A binder for this site has to cover a surface made largely of loops, where exposed backbone groups and charged side chains lie among nonpolar patches. Any polar group it buries loses water and needs a new partner. The target is a glutaredoxin family protein from Devosia sp., and the binder is an 89-residue minibinder. All structures and binding outcomes here are computational estimates, and none has been measured.

Target sequence: MQTSSSPHIELYTTPTCPDCRQLKLWFEQMGVVYVEHDLTQPDVAERARARTGVRVAPITVIGSKVYYGTHDAQRLKLRQDWPALFGRGA

Starting binder: MRIRFYLIDIDEELKKIIIKAAENYLEELKKKYKNVSFKHERNQFIFYGSDEDIVEDVYKFHEKAIEIINERGSKKFGQLNIVIEDDDQ

Predicted structure:
Amino acid sequence: MQTSSSPHIELYTTPTCPDCRQLKLWFEQMGVVYVEHDLTQPDVAERARARTGVRVAPITVIGSKVYYGTHDAQRLKLRQDWPALFGRGA
Amino acid sequence: MRIRFYLIDIDEELKKIIIKAAENYLEELKKKYKNVSFKHERNQFIFYGSDEDIVEDVYKFHEKAIEIINERGSKKFGQLNIVIEDDDQ
């Protein structure tokens, strides 16, 4: 079952980031759409800092929730939050 | 086993602070584990241990290191990558 309506996922990355690559692959495997923002662009970096307070890539933002850390640490937290973020309906 | 941290695109002063924090954390690890040691270079540091349970504690340090970076207000974004390497038997 797939849904055409899913939460807005924003991923902040840098070009040579192994954890960022792993997170993108995982989101794609889960069948979710995300918007990627390049932190090497100064305006993107400034907005990400103001929005999240985080200074280390990768950063995942969904609504008011901010996830950071290694790709596996983020995935664990995202799995725990998944029902609340994506609902129970299919 | 070896747990290697890579410091990527992180200011030099901030790298020194993080490595010093890792040295202090080693002293906490020594209270829990017998065969623990540590080595650092300019852009990486390594925790050594014989007990696999140490991995969870080292991931806790990773979170603390990110908090240090966040609090210091760095203008650019860096990476703090972890690689876990098993020793041969």
């Amino acid at each position: 079952m797939q849904t055409s309506s899913s939460p807005h996922i924003e991923l902040y990355t840098t070009p040579t980031c192994p954890d960022c690559r792993q997170l993108k692959l995982w989101f794609e495997q889960m069948g979710v759409v995300y918007v990627e923002h390049d932190l090497t662009q100064p305006d993107v970096a400034e907005r990400a800092r103001a929005r999240t307070g985080v200074r280390v890539a990768p950063i995942t933002v969904i609504g008011s929730k901010v996830y950071y850390g290694t790709h596996d640490a983020q995935r664990l937290k995202l799995r725990q939050d998944w029902p609340a973020l994506f609902g129970r309906g299919a | 086993m070896r747990i290697r941290f890579y410091l990527i695109d992180i200011d030099e002063e901030l790298k020194k602070i993080i490595i010093k924090a890792a040295e202090n954390y080693l002293e906490e690890l020594k209270k829990k584990y017998k065969n623990v040691s540590f080595k650092h270079e300019r852009n990486q540091f390594i925790f050594y241990g014989s007990d696999e349970d140490i991995v969870e504690d080292v991931y806790k340090f990773h979170e603390k290191a990110i908090e240090i970076i966040n609090e210091r207000g760095s203008k650019k974004f860096g990476q703090l990558n972890i690689v876990i390497e098993d020793d041969d038997q």

At the start, the binder's second helix lies along target V54 to V56 and Y68 to D72. The following loop meets target R49, R55 and A57 through its backbone, and the fourth strand reaches T14, T16, C17 and T70. Each variant is made from the parent, meaning the best design so far, and compared with it.

Y59->E is predicted to weaken binding. Binder Y59, on the second helix, hydrogen bonds to target D72, whereas the glutamate variant yields no reliable pose. Replacing a hydroxyl with a carboxylate near an aspartate probably trades a hydrogen bond for repulsion. The parent keeps Y59.

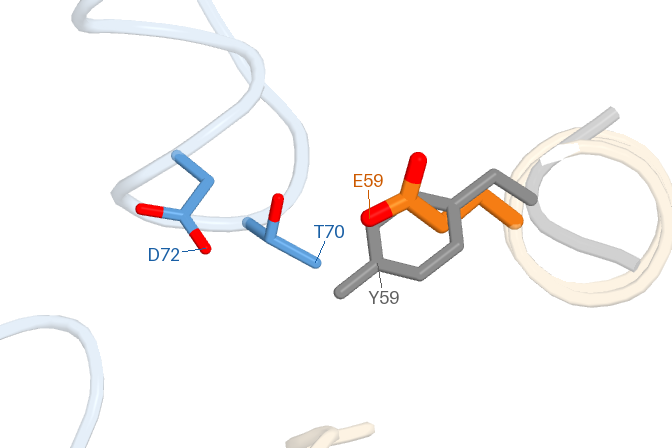
Y59->E near target T70 and D72, with the old side chain gray, the new one orange and target residues blue. Each close-up shows one of several predicted models, with close polar atoms joined by dashes; the description keeps to bonds found in a majority of the models.

Scoring of K75->P places it above the parent in predicted binding. Both residues hydrogen bond to target R49 through the loop backbone. Elsewhere, binder E63 gains a salt bridge with target K77, while binder F77 loses contact with V54 and V56. Proline may help by stiffening the loop or by removing a positive charge near the target's arginines. P75 is carried forward.

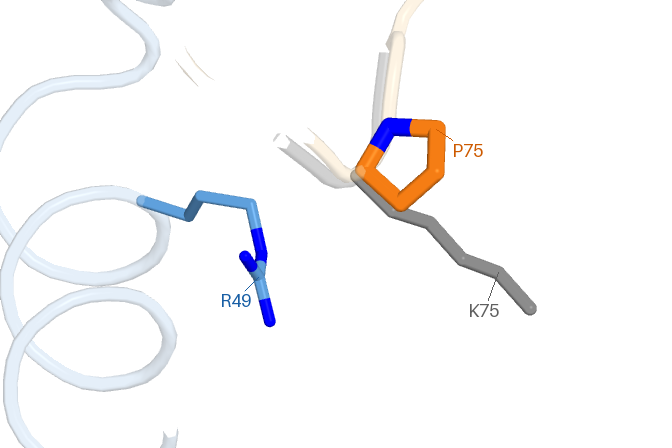
K75->P beside target R49.

With P75->W, binding drops sharply, per model. Proline's backbone bond to target R49 gives way to a complex that cannot be placed with confidence. A bulky indole and a freer backbone may disturb the loop, so P75 stays.

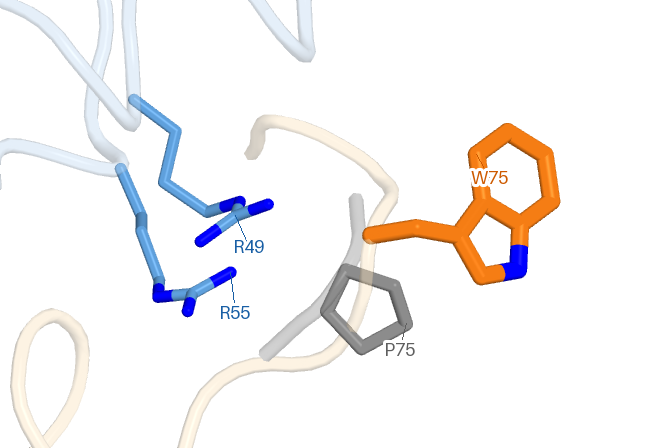
P75->W near target R49 and R55.

The F77->W variant's predicted affinity sinks far below the parent's. Binder F77 sits in a pocket formed by target L39, A45, A48, R49, R55 and I59, and no dependable pose emerges with tryptophan. The pocket likely suits a phenyl ring too closely to accept a larger one. The variant is dropped.

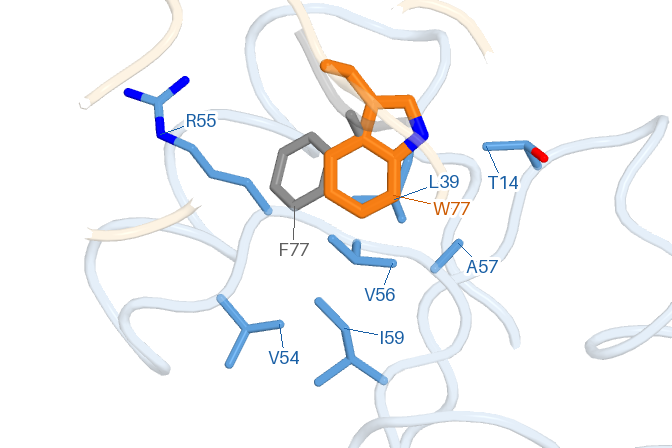
F77->W among target T14, L39, V54, R55, V56, A57 and I59.

E63->S weakens binding in the prediction. Serine, short and neutral, gives up the helix's salt bridge to target K77 and finds no lasting partner. Binder Y59, H62 and I82 also lose contacts with D72, G69 and T70, respectively, although I69 gains R55 and F77 regains V54. The charge pair may help seat this end of the helix, and E63 is retained.

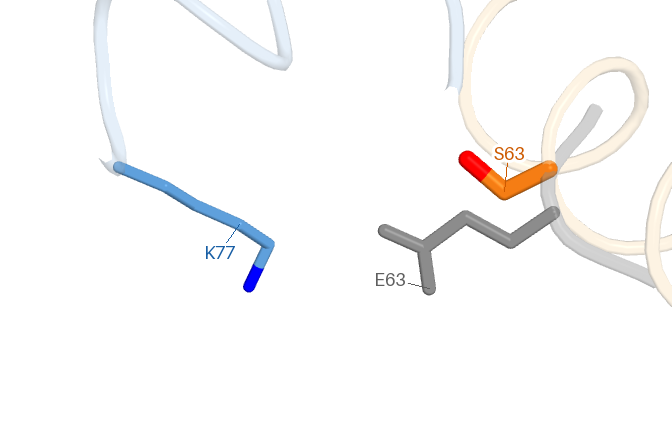
E63->S with target K77.

Scoring of F77->E puts its predicted binding far below the parent's. The phenyl ring's packing in the target pocket gives way to an uncertain pose. Despite the nearby arginines, burying a carboxylate against L39 and I59 is probably costly. The parent is unchanged.

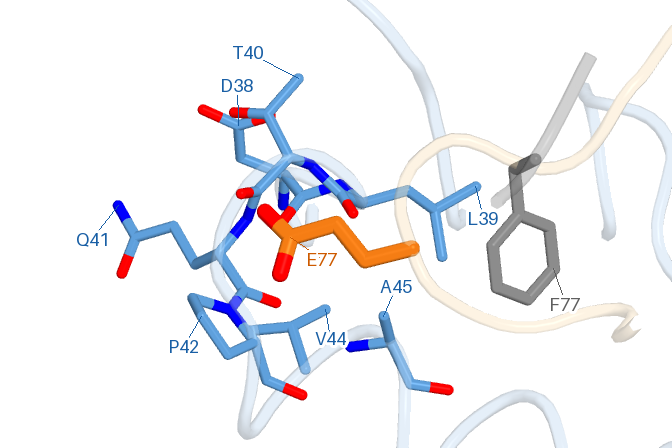
F77->E laid onto the earlier design's pose, with target D38, L39, T40, Q41, P42, V44 and A45.

With G78->E, modelled binding falls steeply. Binder G78 pairs its backbone with those of target R55 and A57, and the glutamate variant has no convincing pose. An acidic side chain may be hard to accommodate where the chains run so close. G78 remains in the parent.

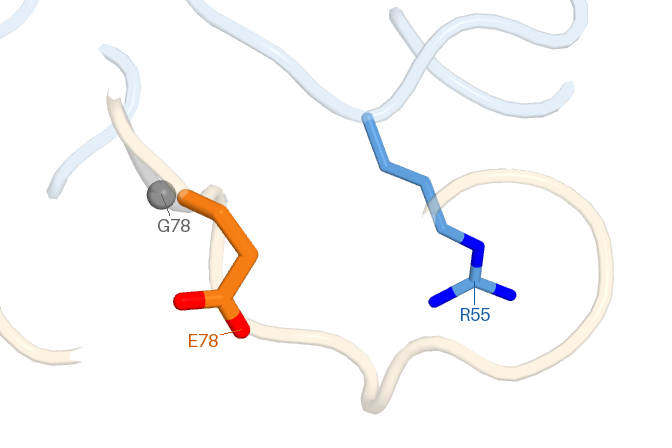
G78->E beside target R55.

The F77->S variant's affinity is expected to lie far below the parent's, and its pose is unresolved. Serine would leave the pocket around target L39 and I59 mostly empty. With larger, charged and smaller replacements all faring badly, the site appears to need both the shape and the nonpolar character of F77, which stays.

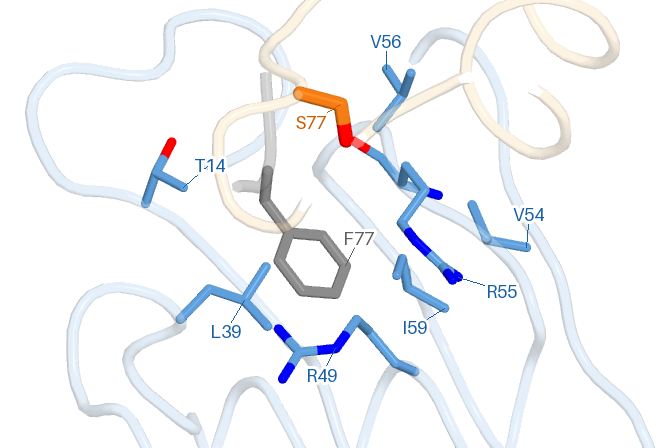
F77->S laid onto the earlier design's pose, with target T14, L39, R49, V54, R55, V56 and I59.

N81->Y with V83->K is predicted to improve binding. On the fourth strand, N81 only grazes target P18 and D19, whereas tyrosine rests against P18, a favorable pairing of an aromatic face with a proline ring. Neither residue at binder position 83 holds a steady target contact. Binder Y59 also gains T70, and F77 regains V54. Tyrosine offers the more visible explanation, but the mutations are not tested separately, and both are carried forward.

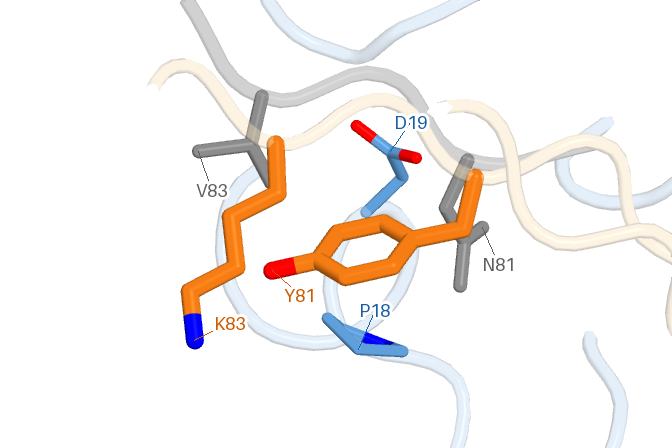
N81->Y and V83->K, with target P18 and D19.

Scoring of Y59->I ranks it below the parent for predicted binding. Tyrosine now lies against target T70 as well as bonding to D72, and isoleucine keeps neither contact. Together with the glutamate result, this suggests that the position needs reach and a hydrogen bond donor. Y59 is kept.

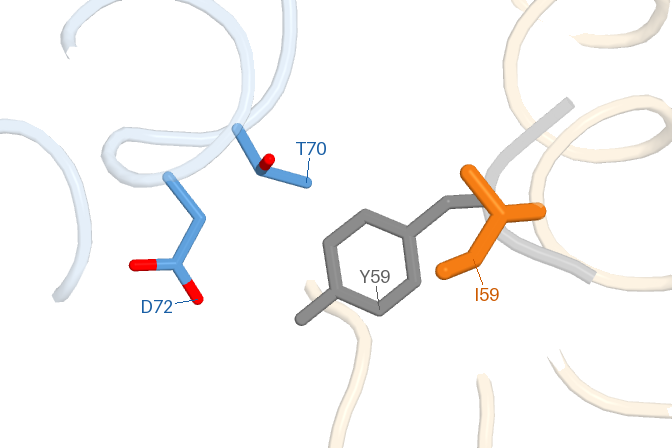
Y59->I near target T70 and D72.

With G78->L and Y81->D together, binding drops sharply, per model. Leucine preserves the backbone bonds to target R55 and A57, and binder Q79 gains a hydrogen bond to T16. Aspartate, however, gives up the packing on P18 and brings a negative charge close to target D19. Repulsion is a plausible cause, though a cost from leucine cannot be excluded. Neither mutation is kept.

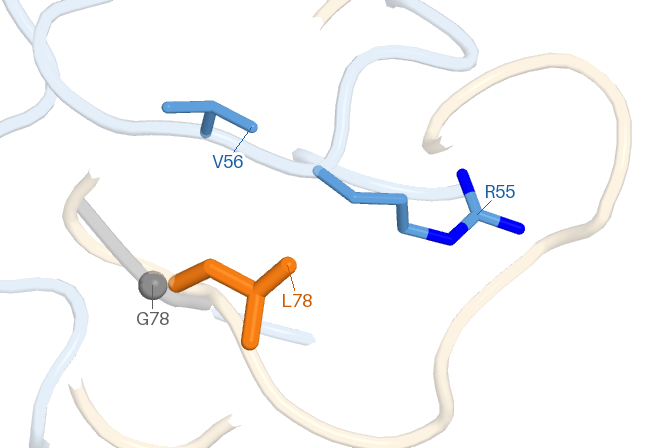
G78->L, from the variant that also carries Y81->D, with target R55 and V56.

The P75->L variant's computed affinity falls far below the parent's. The parent's backbone bond to target R49 is again replaced by an unreliable pose. Lysine supports a bound pose here in the starting design, so neither side-chain length nor the absence of proline explains this alone. Large hydrophobic groups may suit this loop position poorly. P75 stays.

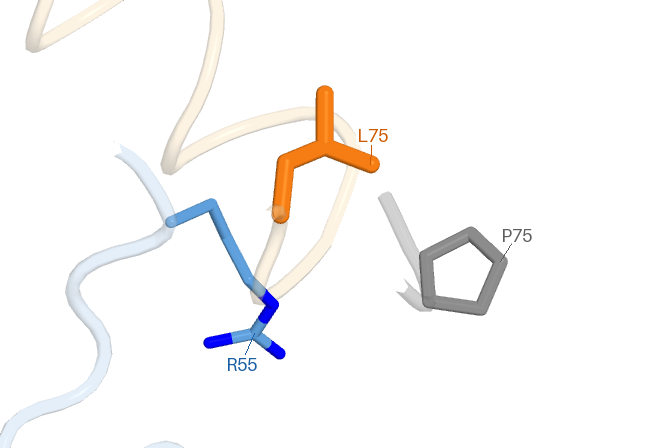
P75->L laid onto the earlier design's pose, with target R55.

S37->G with Y81->H is predicted to weaken binding. Binder position 37, on the second strand, has no steady target contact either way. Histidine leaves target P18 to touch and hydrogen bond with D19, while binder Y59 shifts from T70 to A73 and F77 exchanges A48 for V56. The lost packing on proline may matter, or glycine may destabilize the strand. The pair is discarded with its effects unseparated.

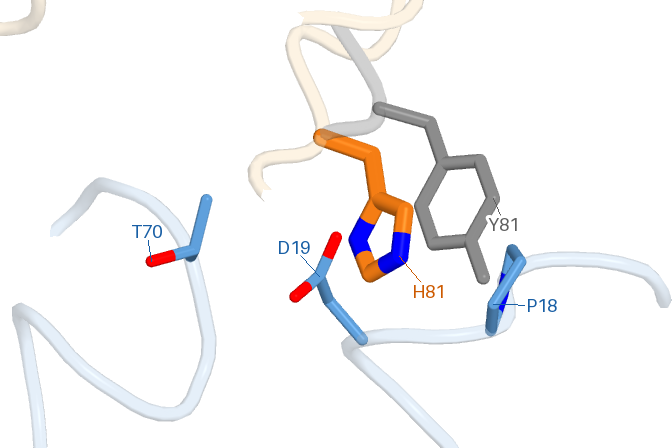
Y81->H, from the variant that also carries S37->G, with target P18, D19 and T70.

Scoring of Q79->N places its predicted binding above the parent's. Glutamine hydrogen bonds to target T14 and touches C17. The shorter asparagine keeps C17, lies against D19, and hydrogen bonds to D19 and the backbone of A57. Binder I8 now meets T16 and P18, and D9 bonds to T16, while the backbone bonds of S74 and P75 and the contact of F77 with A48 are lost. The shorter amide seems to let more of the binder settle against the region around C17. N79 joins the parent.

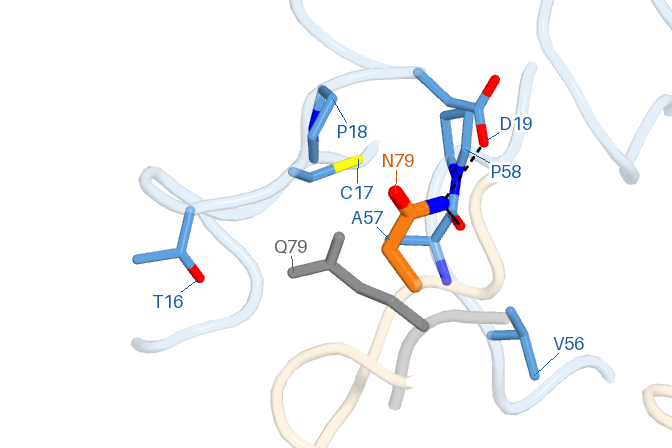
Q79->N among target T16, C17, P18, D19, V56, A57 and P58.

With G78->P, binding rises, per model. In this parent, glycine's backbone pairs only with target A57, and proline preserves that bond. Binder N79 gains a bond to the backbone of D19, while F77 loses V54. Proline may hold the loop in its bound shape, which would also mean that the earlier results at this position do not reflect a strict need for glycine. P78 is carried forward.

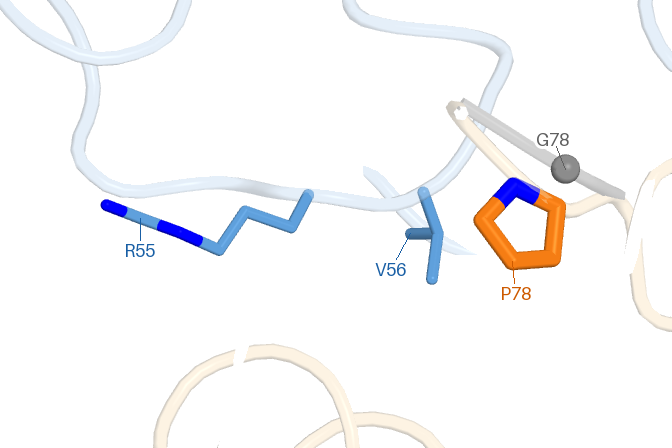
G78->P beside target R55 and V56.

The P78->K variant's predicted affinity sinks below the parent's. Lysine keeps the backbone bond to target A57 and restores the one to R55, while binder P75 regains R49 and F77 regains V54. However, N79 loses its packing on D19 and its bond to that residue's backbone. Loop rigidity and the seating of N79 appear to be worth more than the recovered contacts, and P78 stays.

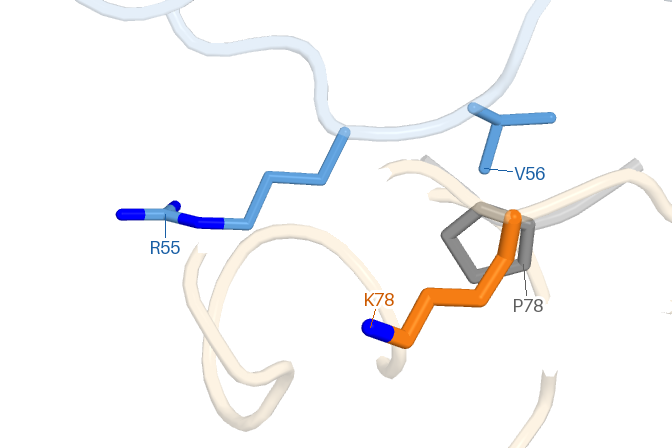
P78->K beside target R55 and V56.

H62->Y with I66->Y weakens modelled binding. Y62 keeps histidine's packing on target G69 and T70 and adds a bond to the T70 backbone. Y66 keeps isoleucine's contacts with V56 and Y68 and adds G69. Yet binder Y59 loses its bond to D72, and I69 loses R55. The larger rings may shift the helix, though neither can be singled out, and the pair is not kept.

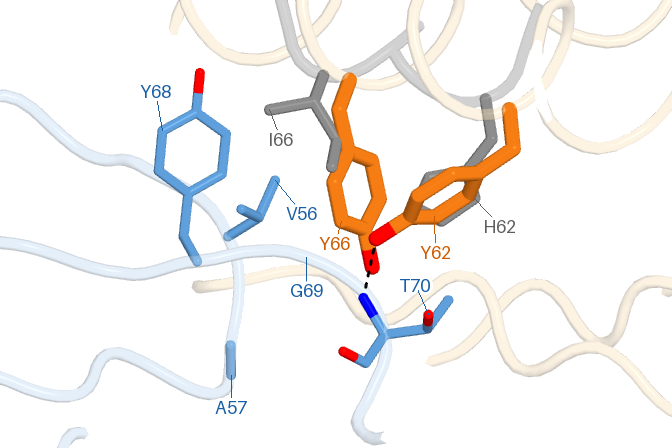
H62->Y and I66->Y, with target V56, A57, Y68, G69 and T70.

The best design overall carries K75->P, G78->P, Q79->N, N81->Y and V83->K. Its predicted binding is far better than the starting design's, and its interface is modelled with confidence.

Final binder: MRIRFYLIDIDEELKKIIIKAAENYLEELKKKYKNVSFKHERNQFIFYGSDEDIVEDVYKFHEKAIEIINERGSPKFPNLYIKIEDDDQ

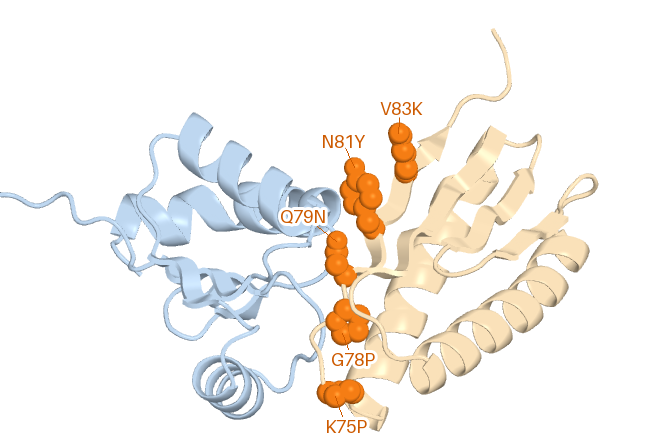
The final complex, with the target pale blue, the binder pale orange and side chains that differ from the start as orange spheres.

The predictions favor a binder that fills the pocket around target L39, A45, A48 and I59 with phenylalanine at position 77, flanked by prolines at 75 and 78 and with the backbone paired to target A57. Next to this loop, they favor a short amide at 79 bridging target D19 and A57, with binder I8 and D9 against the region from T14 to P18. Tyrosine at 81 suits target P18, although it is only tested alongside other mutations. On the helix, the preferred set is Y59 bonding to target D72, with H62, I66 and I69 covering the surface from R55 and V56 to T70, and N70 bonding to the R55 backbone. Glutamate at 63 is preferred to serine, though its salt bridge is not among the final contacts.

The predictions argue against larger, smaller or charged replacements for F77, large hydrophobic residues at 75, glutamate or lysine at 78, and paired tyrosines at 62 and 66. They also disfavor acidic groups facing target D72 and, less certainly, D19. Added contacts are not expected to help when they come at the cost of those at Y59 or N79.